# Substitutions in an antibody Fv directed at a Fusobacterium DUF1353 protein

The target was a DUF1353 domain-containing protein from Fusobacterium, possibly one domain of the full protein. Its modelled binding site spanned strands, loops and helices.

Target sequence: MELNPLLTEPIGERKWILREEYRYEVNGYVITVPKGFQTDLASVPRVLWVFFPPFGKYTRAAIIHDYLYSELNDTGINRYWADKIFYHIMQELGVAGYKRASMYRAVRLFGEPAWKKKLKNEGYTEQAIVDHTEEALKYNKKIKEMLKL

Starting Fv: VH: DVQLQESGPSLVKPSQTLSLTCSVTGDSNSSSKSSWIRKFPGNRLEYMGYVLYNNFEEYNPSLKSRISITRDTSKNQYYLDLNSVTTEDTATYYCANRKFRYWGQGTLVTVSA VL: DIVLTQSPATLSVTPGNSVSLSCRASQSIFFPLHWYQQKSHESPRLLIKYPFLKKSGIPSRFSGSGSGTDFTLSINSVETEDFGMYFCQQDKSDPYTFGGGTKLEIK

Co-folded model of the target and the binder:
């Protein structure tokens, strides 16, 4: 559930900044994207922008997804659940089924390099990168319980 | 290589303002949080607050009335100002960025008459 | 504020033995719990994020576990370089807080 309006400002070609923090609740768990977060929506493949321009309600889901793929992510949510949250938010905001399914499949197929780069830049071991990227069963179970998805 | 270095006075009198500078090299004040943490005698760590690259900040409520954290992107520095200090503010002060991934060496600040 | 209670306060161990350090949160934080080491005359060093994501360069003898309110840092076959202070830290809610620390010392 959206807790406040999304307020963005363009700051360059294909780049935006949040003018205020943006909060979204997933079954009692609040995801907070901080004020000043800069995003180019790189976690969503650009080729889909031709068919699904980054406007309106799915932009909100895409910003949260980009935050979860960023170094500012404080949640401990791994890639599998970040992508599930993306689908869930698009559904709650009324994004059409074929659009949200296509966007979800795209991030599942093409999002892994961005996620691995983030973890490598944060200085994690190769095994930790594999575990966090591939949704190791141990913390998938705990994240599933937290998000109730 | 990311390196952080704290600088400022080692002795401050009660009721004065404690002012510290964190100089950052090897990292251009990234999109992550630029933080201050202090360690009291007895090894207790206290998170003080952060500032983002766009001067958005958040402070520990226990300090909110007397703390200010700011930054200067052109100098690759960020600052701590703690007003109205008492002897209970005697601590080793650390700057840390990227959610405490990189830490400075720490600077001991003693508050004494 | 979320209070993190670390136990024991001091842990004396002979090198080669294994130890477990406990951190308990006053309310559920699930995953954003992190472990730091601080040796004498050094700054804190991040060991493990999200109880189980080990940083590069951290020896394999270190491991973390837990979720919710109960968290453990385990050190198998303690080495002399491991002695020092260990802190847990949460960033689930503001203000971020640290535990009181566990001092690991030679027996």
């Amino acid at each position: 559930m959206e807790l406040n309006p999304l307020l963005t400002e363009p700051i360059g070609e294909r780049k935006w900044i949040l003018r205020e923090e943006y909060r979204y609740e997933v079954n009692g768990y609040v995801i907070t994207v901080p004020k000043g977060f800069q995003t180019d929506l790189a976690s969503v493949p650009r080729v889909l922008w031709v068919f699904f321009p980054p406007f309106g309600k799915y932009t909100r889901a895409a910003i949260i997804h980009d935050y979860l793929y960023s170094e500012l992510n404080d949640t401990g949510i791994n890639r599998y659940w970040a992508d599930k949250i993306f689908y869930h938010i698009m559904q709650e905001l009324g994004v059409a089924g074929y659009k949200r399914a296509s966007m979800y499949r795209a991030v599942r197929l093409f999002g892994e390099p961005a996620w691995k780069k983030k973890l490598k830049n944060e200085g994690y071991t190769e095994q930790a990168i594999v575990d966090h990227t591939e949704e190791a069963l141990k913390y998938n179970k705990k994240i599933k319980e937290m998000l109730k998805l | 290589d990311v390196q952080l270095q704290e600088s400022g006075p080692s002795l401050v009198k009660p009721s004065q303002t404690l002012s510290l500078t964190c100089s950052v090299t090897g990292d251009s004040n990234s999109s992550s949080k630029s933080s201050w943490i202090r360690k009291f005698p007895g090894n207790r760590l206290e998170y003080m607050g952060y500032v983002l690259y766009n001067n958005f900040e958040e402070y520990n409520p226990s300090l909110k009335s007397r703390i200010s954290i700011t930054r200067d992107t052109s100098k690759n520095q960020y600052y701590l100002d703690l007003n109205s200090v008492t002897t209970e503010d005697t601590a080793t002060y650390y700057c840390a960025n990227r959610k405490f991934r990189y830490w400075g060496q720490g600077t001991l600040v003693t508050v004494s008459a | 504020d979320i209070v993190l209670t670390q136990s024991p306060a001091t842990l004396s161990v002979t090198p080669g033995n294994s130890v477990s350090l406990s951190c308990r949160a006053s309310q559920s934080i699930f995953f954003p719990l992190h472990w730091y080491q601080q040796k004498s005359h050094e700054s804190p060093r991040l060991l493990i994020k999200y109880p189980f994501l080990k940083k590069s360069g951290i020896p394999s003898r270190f491991s973390g576990s837990g979720s919710g309110t109960d968290f453990t840092l385990s050190i198998n076959s303690v080495e002399t370089e491991d002695f020092g202070m260990y802190f847990c830290q949460q960033d689930k809610s503001d203000p971020y807080t640290f535990g009181g620390g566990t001092k690991l010392e030679i027996k």

Structures and binding changes alike were computed by a model that assessed predicted interfaces, and none was measured. A script chose the substitutions, and each candidate was built on and compared with the incumbent, the best design at that point. Antibody residues are marked heavy or light and numbered sequentially along each chain; all others belong to the target.

## Heavy Ser31Asn and Phe56Ile

Heavy Ser31, in CDR-H1, grazed Leu72, while heavy Phe56, in CDR-H2, lay against Lys35 and Gly36. The double variant was predicted to bind worse and was discarded. It yielded no reliable pose, and the effects of the two substitutions could not be separated.

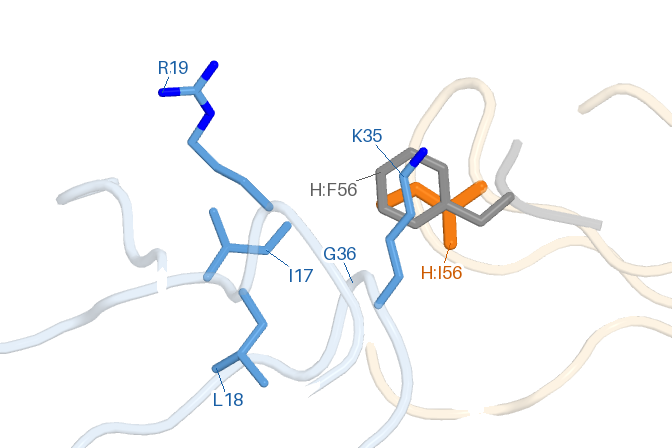
Heavy Phe56Ile is shown near Ile17, Lys35 and Gly36, with the old side chain gray, the new one orange and target residues blue. Each close-up shows one of several predicted models, with close polar atoms joined by dashes; the discussion ignores those that don't recur across predictions.

## Light Tyr50Ile

Light Tyr50, in CDR-L2, hydrogen-bonded to the Asn73 backbone and rested on Gly76. Isoleucine produced weaker predicted binding, so the starting design remained the incumbent. The complex could not be modelled confidently, but a short, branched side chain may cover this glycine-containing loop less well than a flat ring.

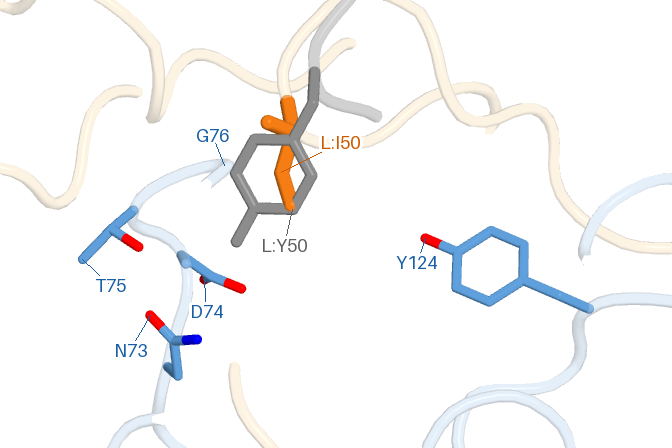
Light Tyr50Ile is shown beside target Asn73 through Gly76.

## Heavy Tyr53Leu with light Tyr50Phe

Heavy Tyr53, in CDR-H2, packed against Gly36 and Gln38 and hydrogen-bonded to their backbones; light Tyr50 engaged Asn73 and Gly76. The pair left the predicted association about the same and was not adopted. Heavy Leu53 made no lasting contact, whereas light Phe50 covered Asp74, Thr75 and Gly76. This suggested that the ring at light 50 mattered more than its hydroxyl, although opposing effects could have cancelled.

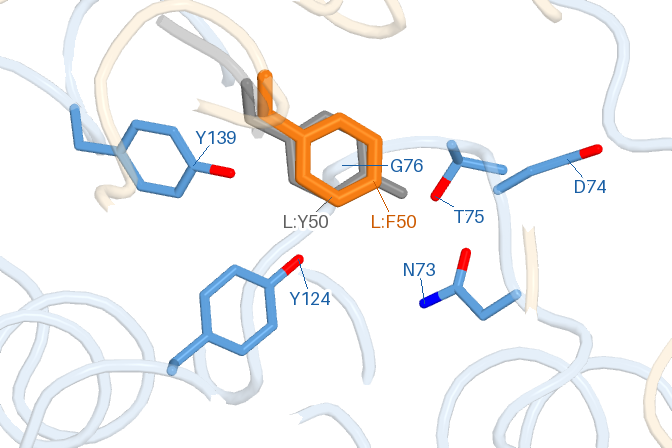
Light Tyr50Phe is shown with target Asn73 through Gly76, Tyr124 and Tyr139.

## Heavy Ser31Asn

Heavy Ser31, with its marginal contact to Leu72, was now replaced alone. The variant was predicted to bind better and became the incumbent. Heavy Asn31 packed against Phe37 and Leu72 and hydrogen-bonded to the Gln38 backbone, so its amide probably spanned a gap that serine could not. Nearby, heavy Glu58 gained a salt bridge to Lys35, while heavy Tyr53 traded its backbone hydrogen bonds for one to the Gln38 side chain and packing on Ile17. The result implicated heavy Phe56Ile in the first candidate's decline.

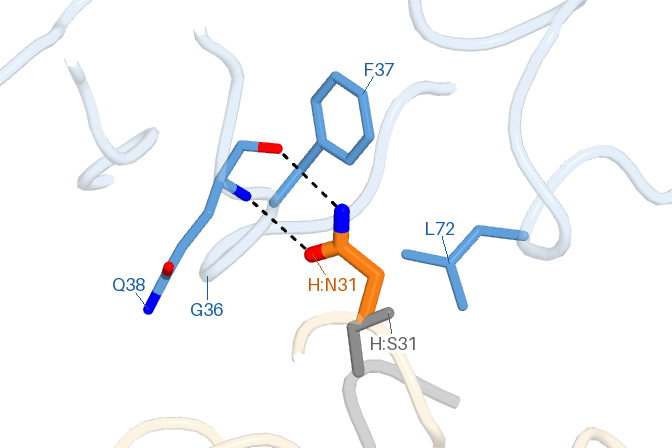
Heavy Ser31Asn is shown with target Phe37, Gln38 and Leu72.

## Light Lys49Gln, Tyr50Gly and Leu53Ile

Light Lys49, in the framework, brushed Tyr124. In CDR-L2, light Tyr50 engaged Asn73 through Gly76, and light Leu53 lay on Tyr124 and His132. The three substitutions produced weaker computed binding and were dropped. Light Gly50 had no stable contact, light Ile53 kept only Tyr124, and light Gln49 scarcely reached Glu122. The salt bridges to Lys35 and Asp74 from heavy Glu58 and heavy Lys99 also disappeared. Loss of the ring was a plausible contributor, but was not isolated.

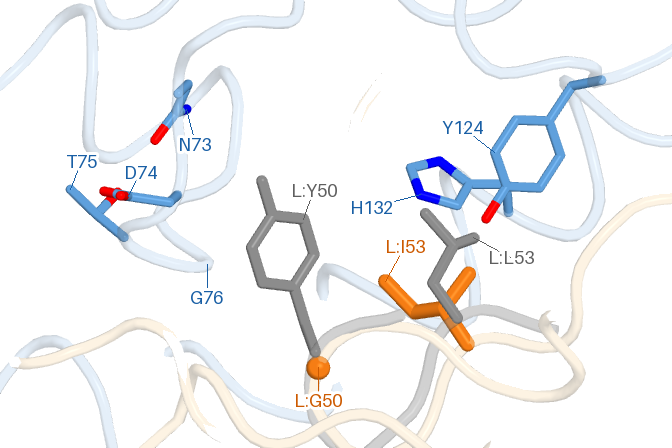
Light Leu53Ile and Tyr50Gly are shown with target Asn73 through Gly76, Tyr124 and His132.

## Light Phe30Ser and Lys92Leu

Light Phe30, in CDR-L1, contacted Tyr29 and Met146, and light Lys92, in CDR-L3, skimmed Tyr29 and Val30. Relative to the incumbent, the pair greatly weakened the modelled association and was rejected. No dependable pose emerged. Serine may have been too small and polar to replace the ring against Met146, although the other substitution could also have contributed.

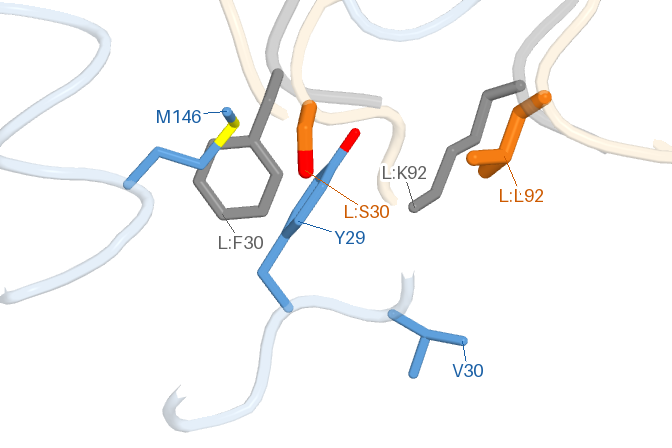
Light Phe30Ser and Lys92Leu are shown with target Tyr29, Val30 and Met146.

## Heavy Phe56Met

In the incumbent, heavy Phe56 sat against Ile17 and Gly36. The methionine variant was predicted to bind far worse and was not kept. Heavy Met56 still reached both residues and added Lys35, while heavy Tyr53 lost its Gln38 hydrogen bond and its packing on Ile17 and Gly36. These changes did not readily explain so large a decline; a rigid ring may fit this surface better than a flexible chain.

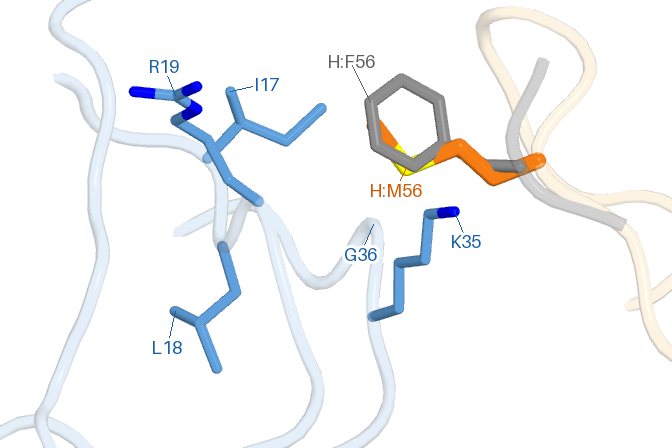
Heavy Phe56Met is shown with target Ile17, Arg19, Lys35 and Gly36.

## Heavy Arg101Lys with light Leu53Pro and Ser56Pro

Heavy Arg101, in CDR-H3, hydrogen-bonded to the backbones of Asn121 and Glu122. In CDR-L2, light Leu53 contacted Tyr124 and His132, and light Ser56 lightly touched Gly123 through Thr125. The combination produced much weaker predicted binding, and the incumbent stood. Without a trustworthy pose the cause was uncertain, but two prolines, which restrict the backbone and remove its amide hydrogens, might have distorted CDR-L2.

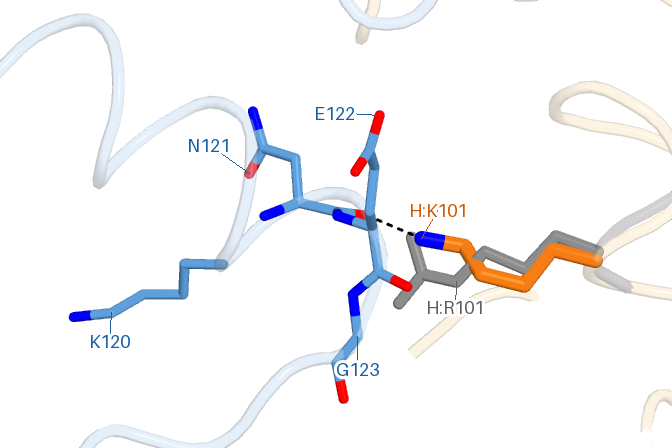
Heavy Arg101Lys is shown beside target Lys120 through Gly123.

## Heavy Asn31Tyr and Phe56Trp with light Lys55Ala

Heavy Asn31 engaged Phe37, Gln38 and Leu72, heavy Phe56 met Ile17 and Gly36, and light Lys55, in CDR-L2, lay along Tyr124. These substitutions weakened the computed association and were set aside. The pose shifted, leaving heavy Tyr31 and light Ala55 with only glancing contacts and heavy Trp56 against Lys35. The larger rings may not have fitted the original arrangement, though no single substitution could be blamed.

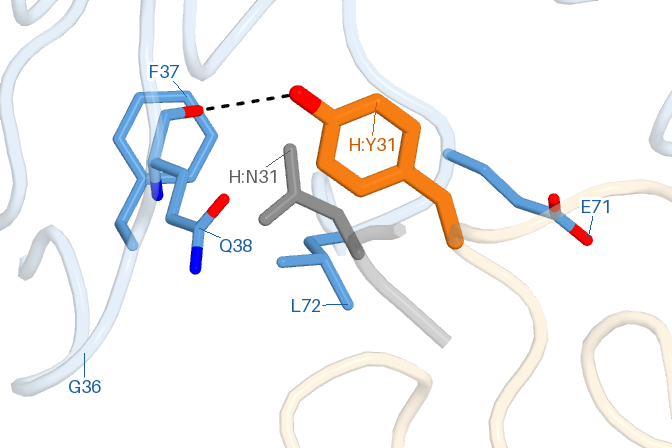
Heavy Asn31Tyr is shown with target Phe37, Gln38, Glu71 and Leu72.

## Heavy Leu52Ala

Heavy Leu52, in CDR-H2, touched both Gly36 and Leu72. The alanine variant was predicted to bind far worse and was discarded. It could not be placed confidently on the target. Leucine probably filled the space between these two target segments, which a methyl group would leave partly empty.

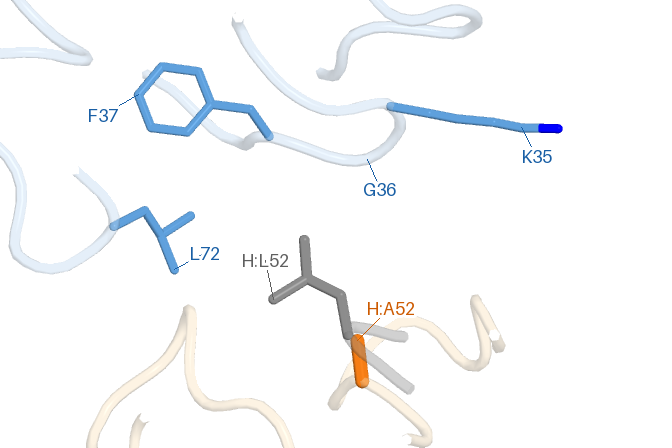
Heavy Leu52Ala is shown with target Gly36, Phe37 and Leu72.

## Heavy Leu52Gln with light Leu53Ile

This candidate replaced the same heavy-chain leucine, against Gly36 and Leu72, along with light Leu53, against Tyr124 and His132. It produced much weaker modelled binding and was rejected. Again there was no reliable pose. Glutamine's polar amide may have suited a nonpolar contact poorly despite its leucine-like size, but light Leu53Ile was never tested alone.

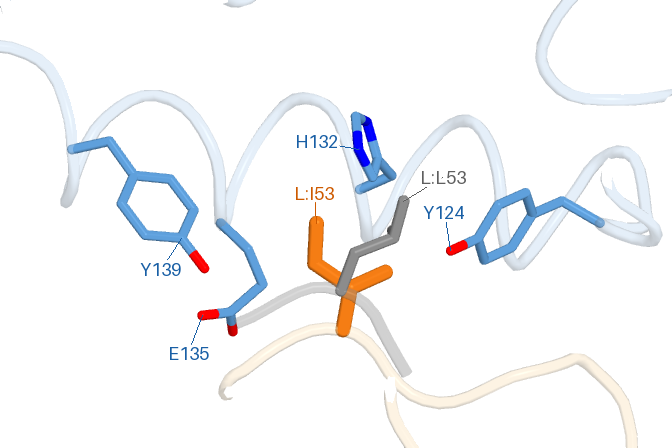
Light Leu53Ile is shown with target Tyr124, His132, Glu135 and Tyr139.

## Light Ser56Phe

Light Ser56 made only faint contact with Gly123, Tyr124 and Thr125. Relative to the incumbent, phenylalanine weakened the predicted association and was not retained. The ring settled on Gly123, but heavy Tyr53 lost contact with Gly36 and heavy Glu58 lost its salt bridge to Lys35. Added bulk at this edge may have disturbed the fit elsewhere.

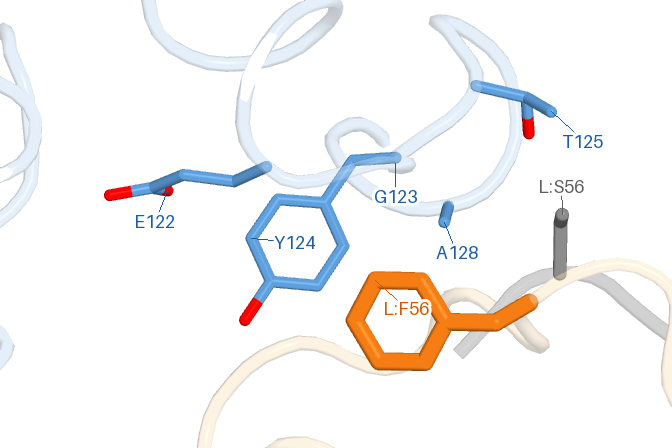
Light Ser56Phe is shown beside target Glu122 through Thr125.

## Heavy Arg101Tyr with light Phe31Ile and Asp91Arg

Heavy Arg101 bonded to the Asn121 and Glu122 backbones, and light Phe31, in CDR-L1, contacted Tyr139, Lys142 and Ile143. Light Asp91, in CDR-L3, lay against the similarly charged Asp74. The triple variant was predicted to bind better, and all three substitutions were carried forward.

Light Arg91 formed a salt bridge with Asp74, light Ile31 met Gly76 and Tyr139, and heavy Tyr101 rested on Glu122 without the former hydrogen bonds. Turning repulsion into attraction at Asp74 was a plausible explanation, although it was not tested separately. Heavy Tyr53 lost the same contacts as in the heavy Phe56Met candidate, suggesting that they were dispensable.

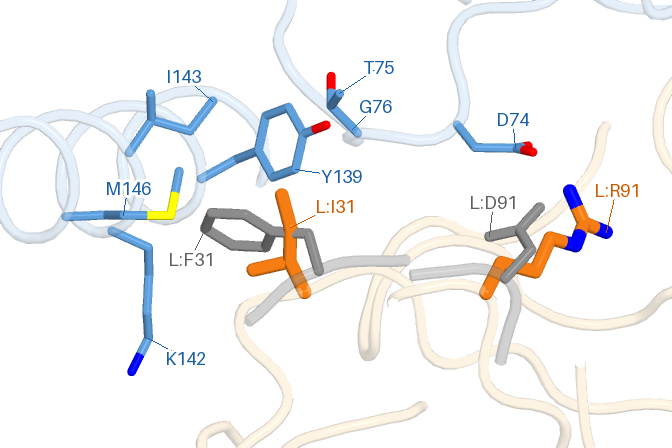
Light Phe31Ile and Asp91Arg are shown with target Asp74, Gly76, Tyr139, Lys142 and Ile143.

## Heavy Lys33Ala and Asn54Lys

Heavy Lys33, in CDR-H1, lay against Leu72. Heavy Asn54, in CDR-H2, touched Ile17 and hydrogen-bonded to the Gly36 backbone. The pair produced tighter predicted binding and was adopted. Direct contacts did not explain the gain, since heavy Ala33 hardly reached Leu72 and heavy Lys54 had no persistent partner. The effect may have been indirect: heavy Lys99 gained packing on Asp74 and no longer lay near the positively charged Lys118, though it lost hydrogen bonds to the Glu71 and Asn73 backbones.

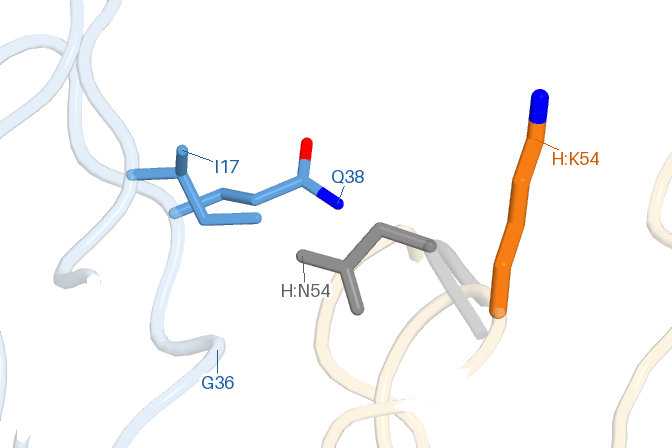
Heavy Asn54Lys is shown with target Ile17, Gly36 and Gln38.

## Final design and target preferences

The best design combined heavy Ser31Asn, Lys33Ala, Asn54Lys and Arg101Tyr with light Phe31Ile and Asp91Arg. It was predicted to bind far better than the starting Fv, and its interface was modelled with moderate confidence.

Final Fv: VH: DVQLQESGPSLVKPSQTLSLTCSVTGDSNSNSASSWIRKFPGNRLEYMGYVLYKNFEEYNPSLKSRISITRDTSKNQYYLDLNSVTTEDTATYYCANRKFYYWGQGTLVTVSA VL: DIVLTQSPATLSVTPGNSVSLSCRASQSIFIPLHWYQQKSHESPRLLIKYPFLKKSGIPSRFSGSGSGTDFTLSINSVETEDFGMYFCQQRKSDPYTFGGGTKLEIK

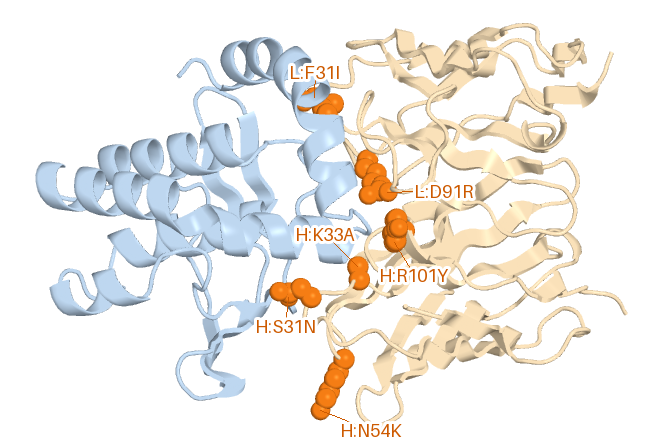
The final complex is shown with the target pale blue, the Fv pale orange and the substituted side chains as orange spheres.

Around Gly36, Gln38 and Leu72, the predictions favored a compact hydrogen-bonding amide at heavy 31, a nonpolar leucine at heavy 52 and a phenyl ring at heavy 56, each supported by a single substitution. They also favored an aromatic ring at light 50 over Gly76. The acidic residues were met by positive charges, with light Arg91 and heavy Lys99 at Asp74, heavy Arg98 at Glu71 and light Lys49 at Glu122, although none of these was varied alone. Combined substitutions gave more tentative support to keeping light Phe30 against Met146 and light Leu53 against Tyr124 and His132.

The predictions disfavored truncating heavy 52, replacing the rings at heavy 56 or light 50 with nonaromatic side chains, and placing a bulky ring at light 56. Less certainly, they disfavored larger rings at heavy 31 and heavy 56, a polar residue at heavy 52, prolines in CDR-L2 and a negative charge facing Asp74.